Engineering a nanobody against a four-helix bundle copper-binding protein

The target was a four-helix bundle copper-binding protein from the Terrabacteria group: MSVTAKMLATRPVAVGQADREALVSCLDQVLECAQACTVCADACLAEEQVAELRRCIRTDLNCADVCHATARVLSRFTGEDADLVRDVLETCATVCLACGAECERHASMHEHCAVCAEACRNCADACQALLATLA

The starting binder was a nanobody of 119 residues: QVKLEESGGGLVQAGRSLRLSCAASEHLSHYLIIGWFRQAPGKERESVAVIDTVRNRTSYADSVKGRFTISRDNAKKTLYLQMNSLKPEDTAVYYCAAGFPDDEEYDSWGQGTQVTVSS

This is the structural model for those sequences.
């Protein structure tokens, strides 16, 4: 059981068991994606072909920022304000899909972009899975 | 890149129905927008029906609203277009597409399937 799962299970106000599993998975994936995008943006800056990676860098940085904010909002989610959380998740999933696609365009040339693209897809999947529980 | 393959086109009388299918090589939910487009002879390609995969919301061209229904089966990686009350004006090559539209470009397109509606 991850630290995320233990923290959400032991706090005084909690969501139900099934929703908690989706929430834990989403939190873990969002944080992993934020880190992957942060590293990938910096790795892109170190490439000799950096001029061709400017859009990838910007997209990575935007995705990292949105994922960090999303992680903080989700860490406070107890079932209240579900409409607001839905909007945050929809935005995060959209940004992750766009970042994953941009990173994929460079994946054959730069392995860090391939790794980041996978992290972004996994994050978007987790956001969409959590969204399905809020309906 | 996802590979998309359309099927189900053909010749049909006006007023009848036809169902198009689009088989995808990857999960459709990995693309922000998936949908159906068409191009009639001498015209530009136009959007017919699209799904926002994150919000699970559909939108339709005014000319097909109420007659066409887009749907998907994520487990089968398949996108559908149910076309009812067909009109001669619906005659076109129909394409499925997936991607992250920046203005008017999609990342992946199918080869197209001809739909011909006779009077």
């Amino acid at each position: 059981m991850s630290v995320t799962a233990k923290m959400l299970a032991t706090r005084p106000v909690a969501v139900g068991q099934a929703d908690r599993e989706a929430l834990v998975s989403c939190l873990d994936q969002v944080l992993e994606c934020a880190q992957a995008c942060t590293v990938c943006a910096d790795a892109c800056l170190a490439e000799e072909q950096v001029a061709e990676l400017r859009r990838c860098i910007r997209t990575d940085l935007n995705c990292a920022d949105v994922c960090h904010a999303t992680a903080r909002v989700l860490s406070r989610f107890t079932g209240e304000d579900a409409d607001l959380v839905r909007d945050v998740l929809e935005t995060c999933a959209t940004v992750c899909l766009a970042c994953g696609a941009e990173c994929e365009r460079h994946a054959s040339m730069h392995e860090h972009c391939a790794v980041c693209a996978e992290a972004c897809r996994n994050c978007a999947d987790a956001c969409q899975a959590l969204l399905a529980t809020l309906a | 890149q996802v590979k998309l393959e359309e099927s189900g086109g053909g010749l049909v009388q006006a007023g009848r129905s036809l169902r198009l299918s689009c088989a995808a090589s990857e999960h459709l939910s990995h693309y922000l927008i998936i949908g159906w487009f068409r191009q009639a002879p001498g015209k530009e390609r136009e959007s017919v029906a699209v799904i926002d995969t994150v919000r699970n919301r559909t939108s339709y061209a005014d000319s097909v609203k109420g007659r066409f229904t887009i749907s998907r089966d994520n487990a089968k990686k398949t996108l559908y277009l149910q076309m009812n009350s067909l009109k001669p004006e619906d005659t076109a090559v129909y394409y499925c597409a997936a991607g992250f539209p920046d203005d008017e470009e999609y990342d992946s397109w199918g080869q197209g399937t001809q739909v011909t509606v006779s009077s």

Residues are numbered sequentially along each chain, not by an antibody scheme. All structures and effects described here were computed, and none was measured by experiment.

The site lay on the target's helices, where an uncharged patch of A93, T94, L97 and A101 was bordered by the acidic E90 and D125 and the basic R105 and R121. The starting binder met it with H30 and L32 from CDR1, V54 and R55 from CDR2, and F100 and D107 from CDR3. Each mutant was made from, and compared with, the best binder so far, called the baseline.

1. The replacement H30F changed a CDR1 histidine that lay against target R121 and hydrogen-bonded to target D125. Engineered into the baseline, it loosened predicted binding. Phenylalanine kept the R121 contact but could not bond to the carboxylate, which probably contributed to the loss. Elsewhere, binder R55 lost its hydrogen bond to target T94, while the backbone of binder T53 gained one to target Q128.

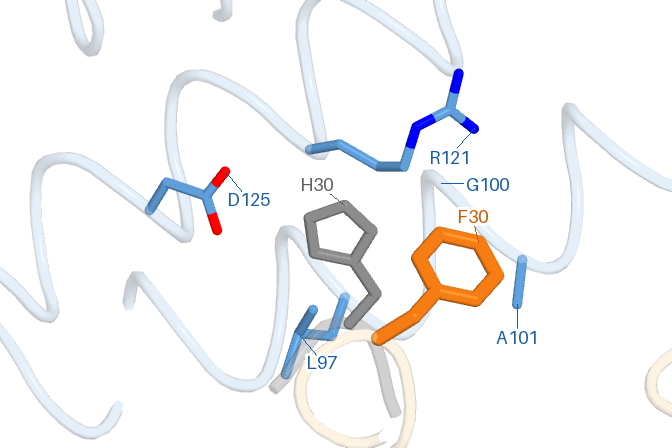
H30F near target R121 and D125, with the old side chain in gray, the new one in orange and target residues in blue. Each close-up shows one of several predicted models, with close polar atoms joined by dashes; the text counts only contacts that most of the models share.

2. This mutant combined I33L in CDR1 with T53V in CDR2. I33 had no consistent target contact, and T53 only grazed target L97 and Q128. The binder was predicted to be far looser than the baseline and could not be placed reliably on the target. The sparse original contacts did not explain so large an effect.

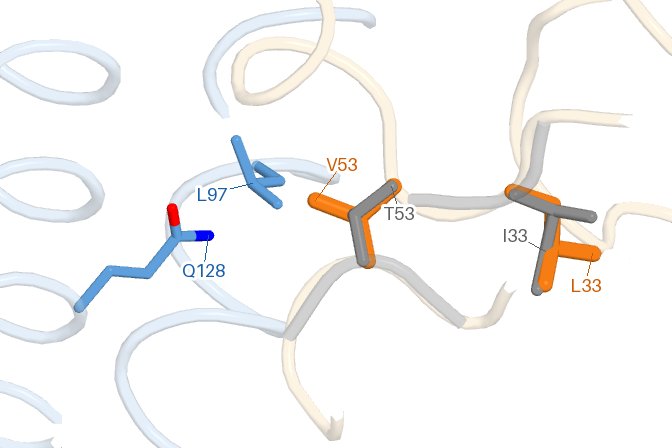
I33L and T53V, shown with target L97 and Q128.

3. R55S in CDR2 was paired with F100L in CDR3. Binder R55 lay against target E90, formed a salt bridge with it and hydrogen-bonded to target T94, while F100 rested on target L97 and A101. On evaluation, the mutant was modelled as a much looser binder than the baseline. No dependable bound arrangement emerged, and with two sets of contacts changed at once, neither replacement could be singled out.

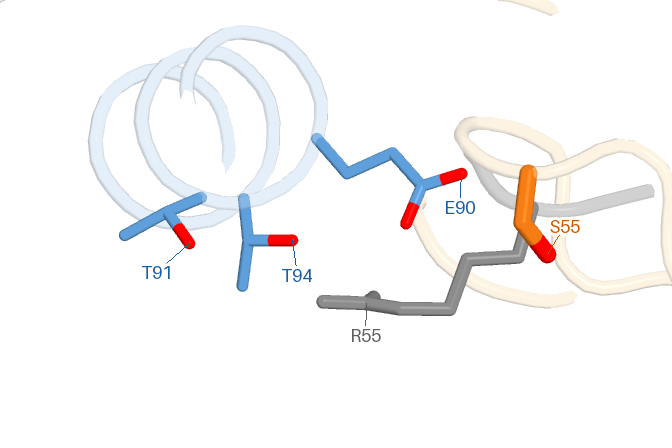
R55S beside target E90, T91 and T94.

4. T53R and F100E placed charges at a light contact with target L97 and Q128 and at a nonpolar contact with target L97 and A101, respectively. Taken together, they appeared to disfavor binding strongly in the model, which gave no convincing complex. Burying either charge beside the hydrophobic L97 may have been costly.

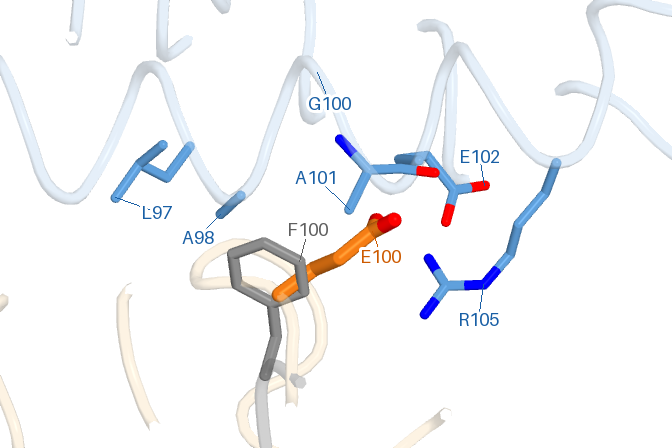
F100E laid onto the earlier design's pose, near target L97, A101, E102 and R105.

5. F100Y added a hydroxyl to the ring covering target L97 and A101, and D107T replaced the CDR3 aspartate paired with target R105. The net effect was to leave predicted binding about as it was, and the baseline was retained. Y100 kept both nonpolar contacts and hydrogen-bonded to the L97 backbone. Binder E105 took over the salt bridge to target R105, while binder D103 and Y106 reached the target's own R55. These gains may have offset the lost pair.

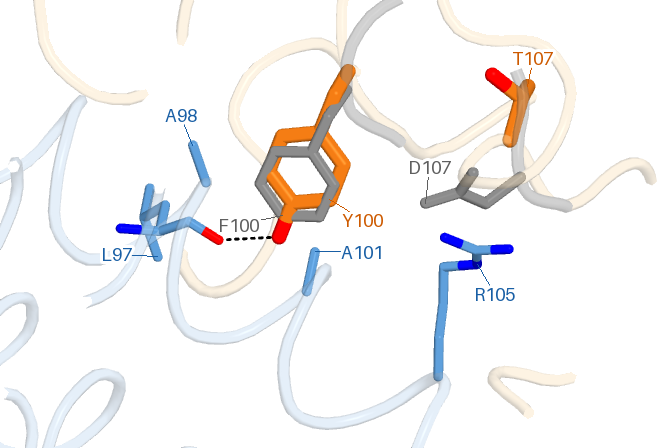
F100Y and D107T with target L97, A98, A101 and R105.

6. R55S was next made alone, removing the binder arginine that engaged target E90 and T94. Introduced into the baseline, it greatly loosened predicted binding, and no reliable pose was found. This replacement was therefore enough to produce a loss like that of mutant 3. Serine, short and uncharged, presumably could not stand in for the salt bridge to E90.

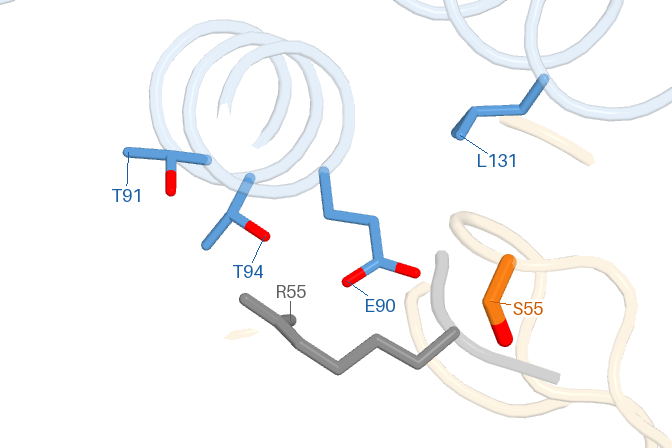
R55S with target E90, T91, T94 and L131.

7. S29R in CDR1 was combined with D103Y in CDR3. S29 only brushed target L97 and Q128, and D103 had no regular partner. The mutant was predicted to bind more tightly and became the baseline. R29 formed a salt bridge with target D125, Y103 lay against target R55, and binder H30 gained a contact with target L97. Either the new charge pair or the aromatic contact could have helped, since the replacements were not tested separately.

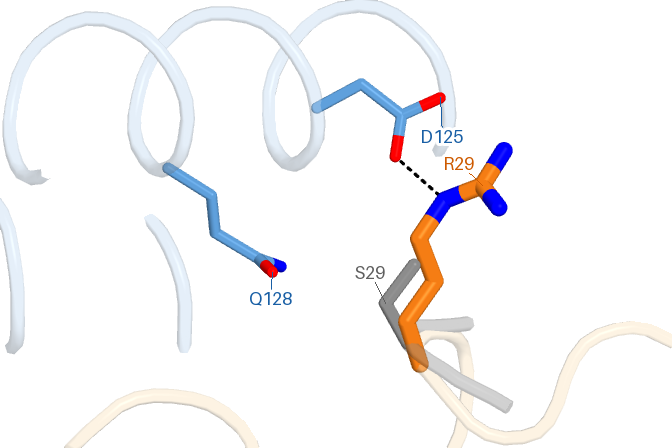
S29R near target D125 and Q128.

8. E105Y changed a CDR3 glutamate that made no lasting contact with the target in this baseline. The resulting binder was computed to be about as tight as before, and the replacement was not kept. Tyrosine found no partner either, which probably explains the indifference.

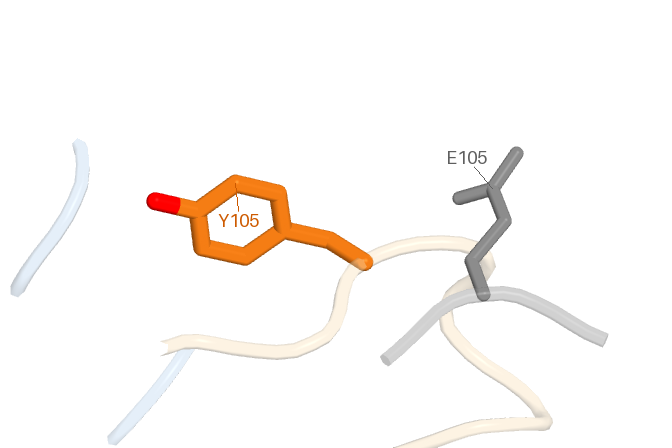
E105Y, with no target residue close enough to be drawn.

9. R55K altered the binder arginine engaging target E90 and T94, and F100V shortened the side chain on target L97 and A101. As a pair, they appeared to disfavor modelled binding. K55 still touched E90 but made neither the salt bridge nor the hydrogen bond, and V100 reached only A101. Binder H30 left target L97, while binder D102 gained a salt bridge with target R55. The lost E90 bridge was a plausible cause, although this mutant did not isolate it.

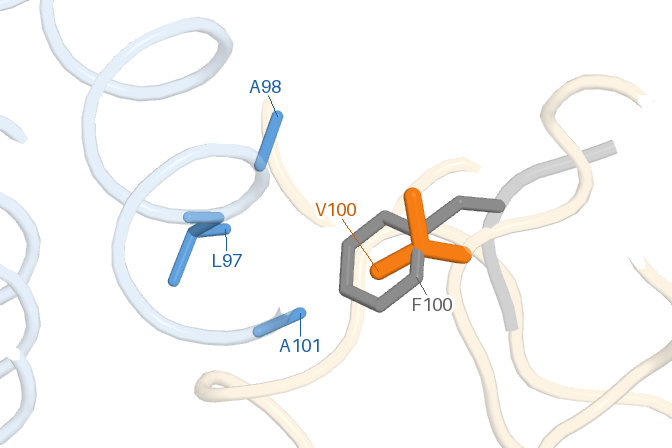
F100V beside target L97, A98 and A101.

10. V54W enlarged the CDR2 valine seated against target E90 and A93, and D107G removed the partner of target R105. What the pair did was sharply reduce predicted binding, leaving no trustworthy pose. Tryptophan may have been too large for the space against the helix, though a contribution from the glycine could not be excluded.

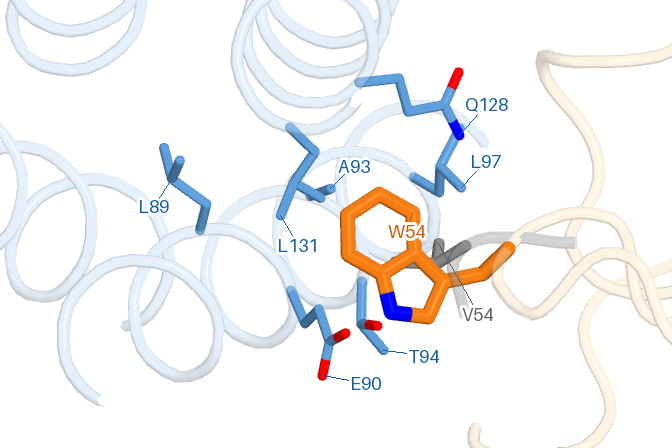
V54W among target E90, A93, T94, L97 and Q128.

11. Y103H put a smaller ring in place of the tyrosine lying on target R55. Built into the baseline, it roughly preserved predicted binding and was not carried forward. H103 made no consistent contact, and binder H30 no longer met target L97. That both contacts could go at little cost suggested that S29R had supplied much of the gain in mutant 7.

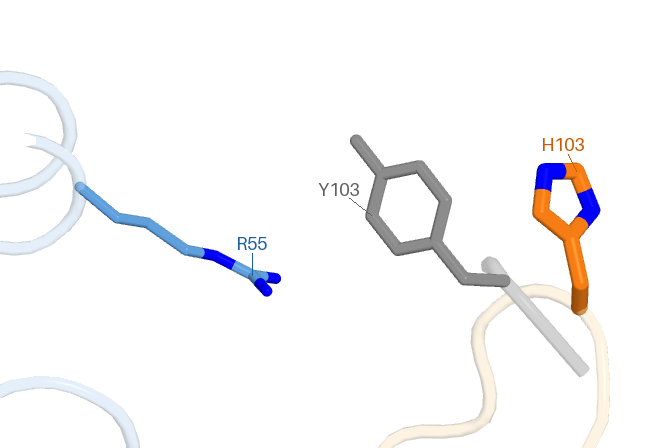
Y103H near target R55.

12. V54Y and F100I changed two nonpolar contacts, the first with target E90 and A93 and the second with the patch around target L97 and A101. The binder was expected to be far looser than the baseline, and its position on the target was uncertain. As in mutant 10, a ring at binder position 54 may have crowded the helix, but a second replacement again clouded the comparison.

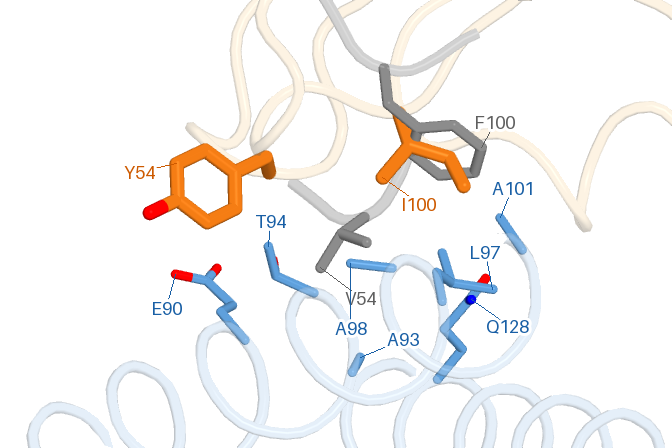
V54Y and F100I laid onto the earlier design's pose, with target E90, A93, L97 and A101.

13. V54H changed only the valine against target E90 and A93. When evaluated, it gave a much looser predicted binder than the baseline, with no credible bound arrangement. All three rings tried here had now accompanied large losses, supporting the inference that this position had little room.

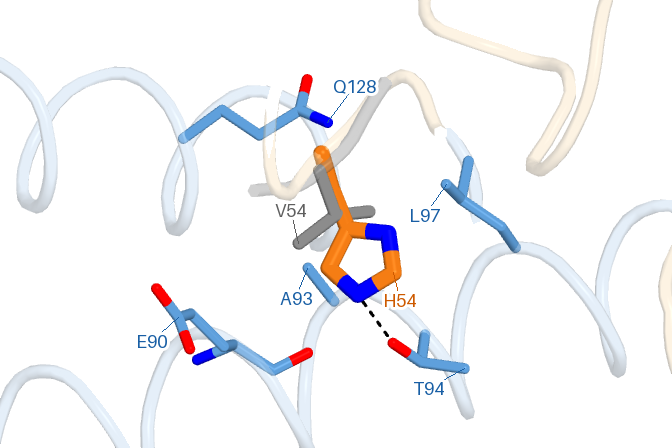
V54H beside target E90, A93 and T94.

14. V54A trimmed the same valine, again at its contact with target E90 and A93. Taken on its own, it appeared to disfavor computed binding. A54 touched target A93 and T94, and the backbones of binder residues 53 and 54 hydrogen-bonded to target Q128. Binder R57 replaced binder R55 in the salt bridge to E90, and binder H30 left target L97. Valine probably filled the space well enough to hold CDR2 in a more favorable position.

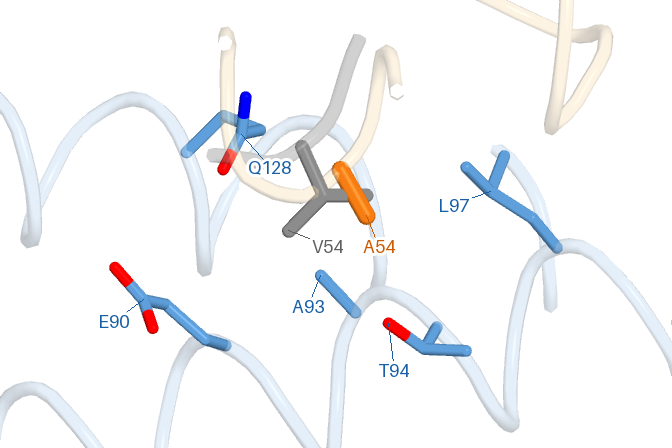
V54A with target E90, A93, T94 and Q128.

15. T53V exchanged a hydroxyl for a methyl group on the residue skimming target L97 and Q128. In essence it left predicted binding as it was, and the baseline stood. V53 just reached Q128, so the hydroxyl seemed dispensable. This pointed to I33L, or to the combination, as the difficulty in mutant 2, although the baseline had since changed.

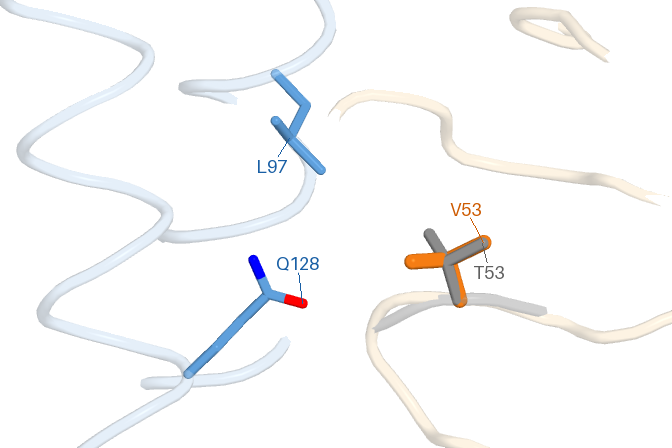
T53V near target L97 and Q128.

16. R55Y put an aromatic side chain in place of the binder arginine that engaged target E90 and T94. Engineered into the baseline, it loosened predicted binding severely, and no clear pose remained. Tyrosine fared no better than serine, suggesting that E90 called for a positive charge with suitable reach and that bulk alone would not serve.

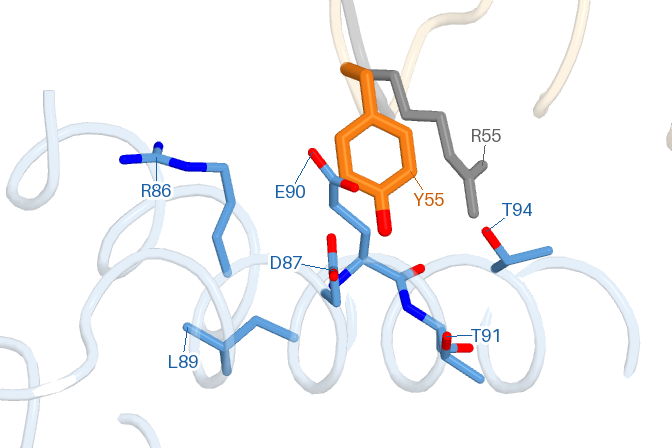
R55Y laid onto the earlier design's pose, near target D87, E90, T91 and T94.

17. G99F added a large side chain at a CDR3 glycine that had no stable target contact. The binder was predicted to be tighter and became the baseline. F99 itself found no target partner, but the loop's contacts changed. Binder E105 formed a salt bridge with target R55, and binder Y106 lay on target A101 and hydrogen-bonded to target E102, while binder D107 lost its bridge to target R105. Replacing the flexible glycine probably acted indirectly, by favoring a different loop shape.

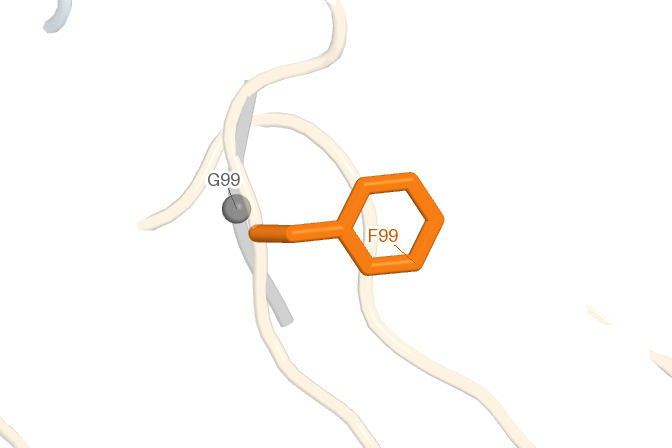
G99F, with no target residue near enough to be shown.

18. F100V was made alone, at a phenylalanine that now covered target L97, A98 and A101. The resulting binder was computed to be tighter than the baseline and was kept. V100 touched only A101, but the neighboring binder P101 settled onto target T94, L97 and A98. Binder H30 and L32 lost contact with L97, and L32 also with T94. The smaller side chain may have made room for the proline. The same replacement had accompanied a loss in mutant 9, which carried R55K and lacked G99F, and either difference could explain the contrast.

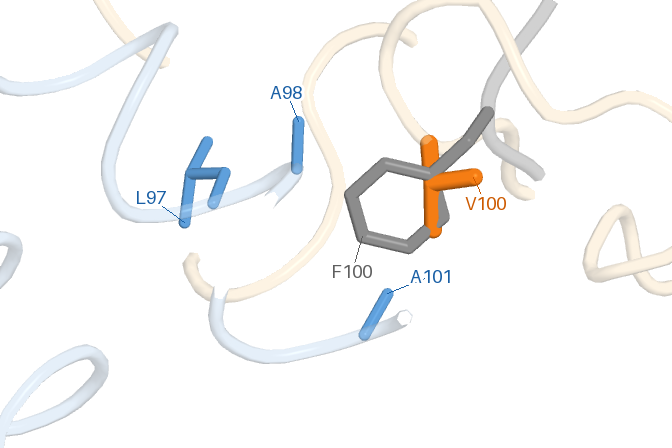
F100V with target L97, A98 and A101.

The best design overall carried S29R, G99F, F100V and D103Y. It was predicted to bind far better than the starting nanobody, with moderate confidence in the modelled interface.

Its sequence was: QVKLEESGGGLVQAGRSLRLSCAASEHLRHYLIIGWFRQAPGKERESVAVIDTVRNRTSYADSVKGRFTISRDNAKKTLYLQMNSLKPEDTAVYYCAAFVPDYEEYDSWGQGTQVTVSS

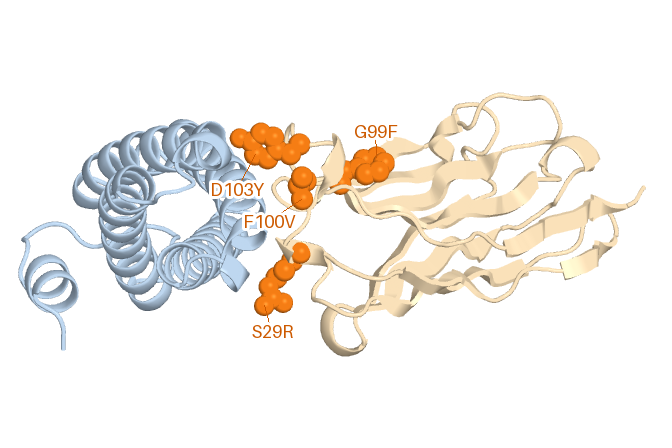
The final complex, with the target in pale blue, the binder in pale orange and side chains that differ from the start as orange spheres.

The predictions favored a binder that paired with the charged borders of the site and covered its uncharged center. In CDR2, this meant arginine at 55 for target E90 and a compact valine at 54 against target E90 and A93. In CDR1, it meant arginine at 29 and a hydrogen-bonding histidine at 30, both directed at target D125. In CDR3, with phenylalanine at 99 apparently shaping the loop, the modest nonpolar side chains of V100 and P101 covered target T94, L97, A98 and A101. Binder Y103, E105 and Y106 gathered around target R55, with Y103 also hydrogen-bonding to target T59 and Y106 to target E102, although these final contacts were not tested individually.

The predictions argued against rings or alanine at binder position 54, uncharged residues at 55 and phenylalanine at 30. Charges at 53 and 100 and leucine at 33 were also suspect, but only on the evidence of double mutants.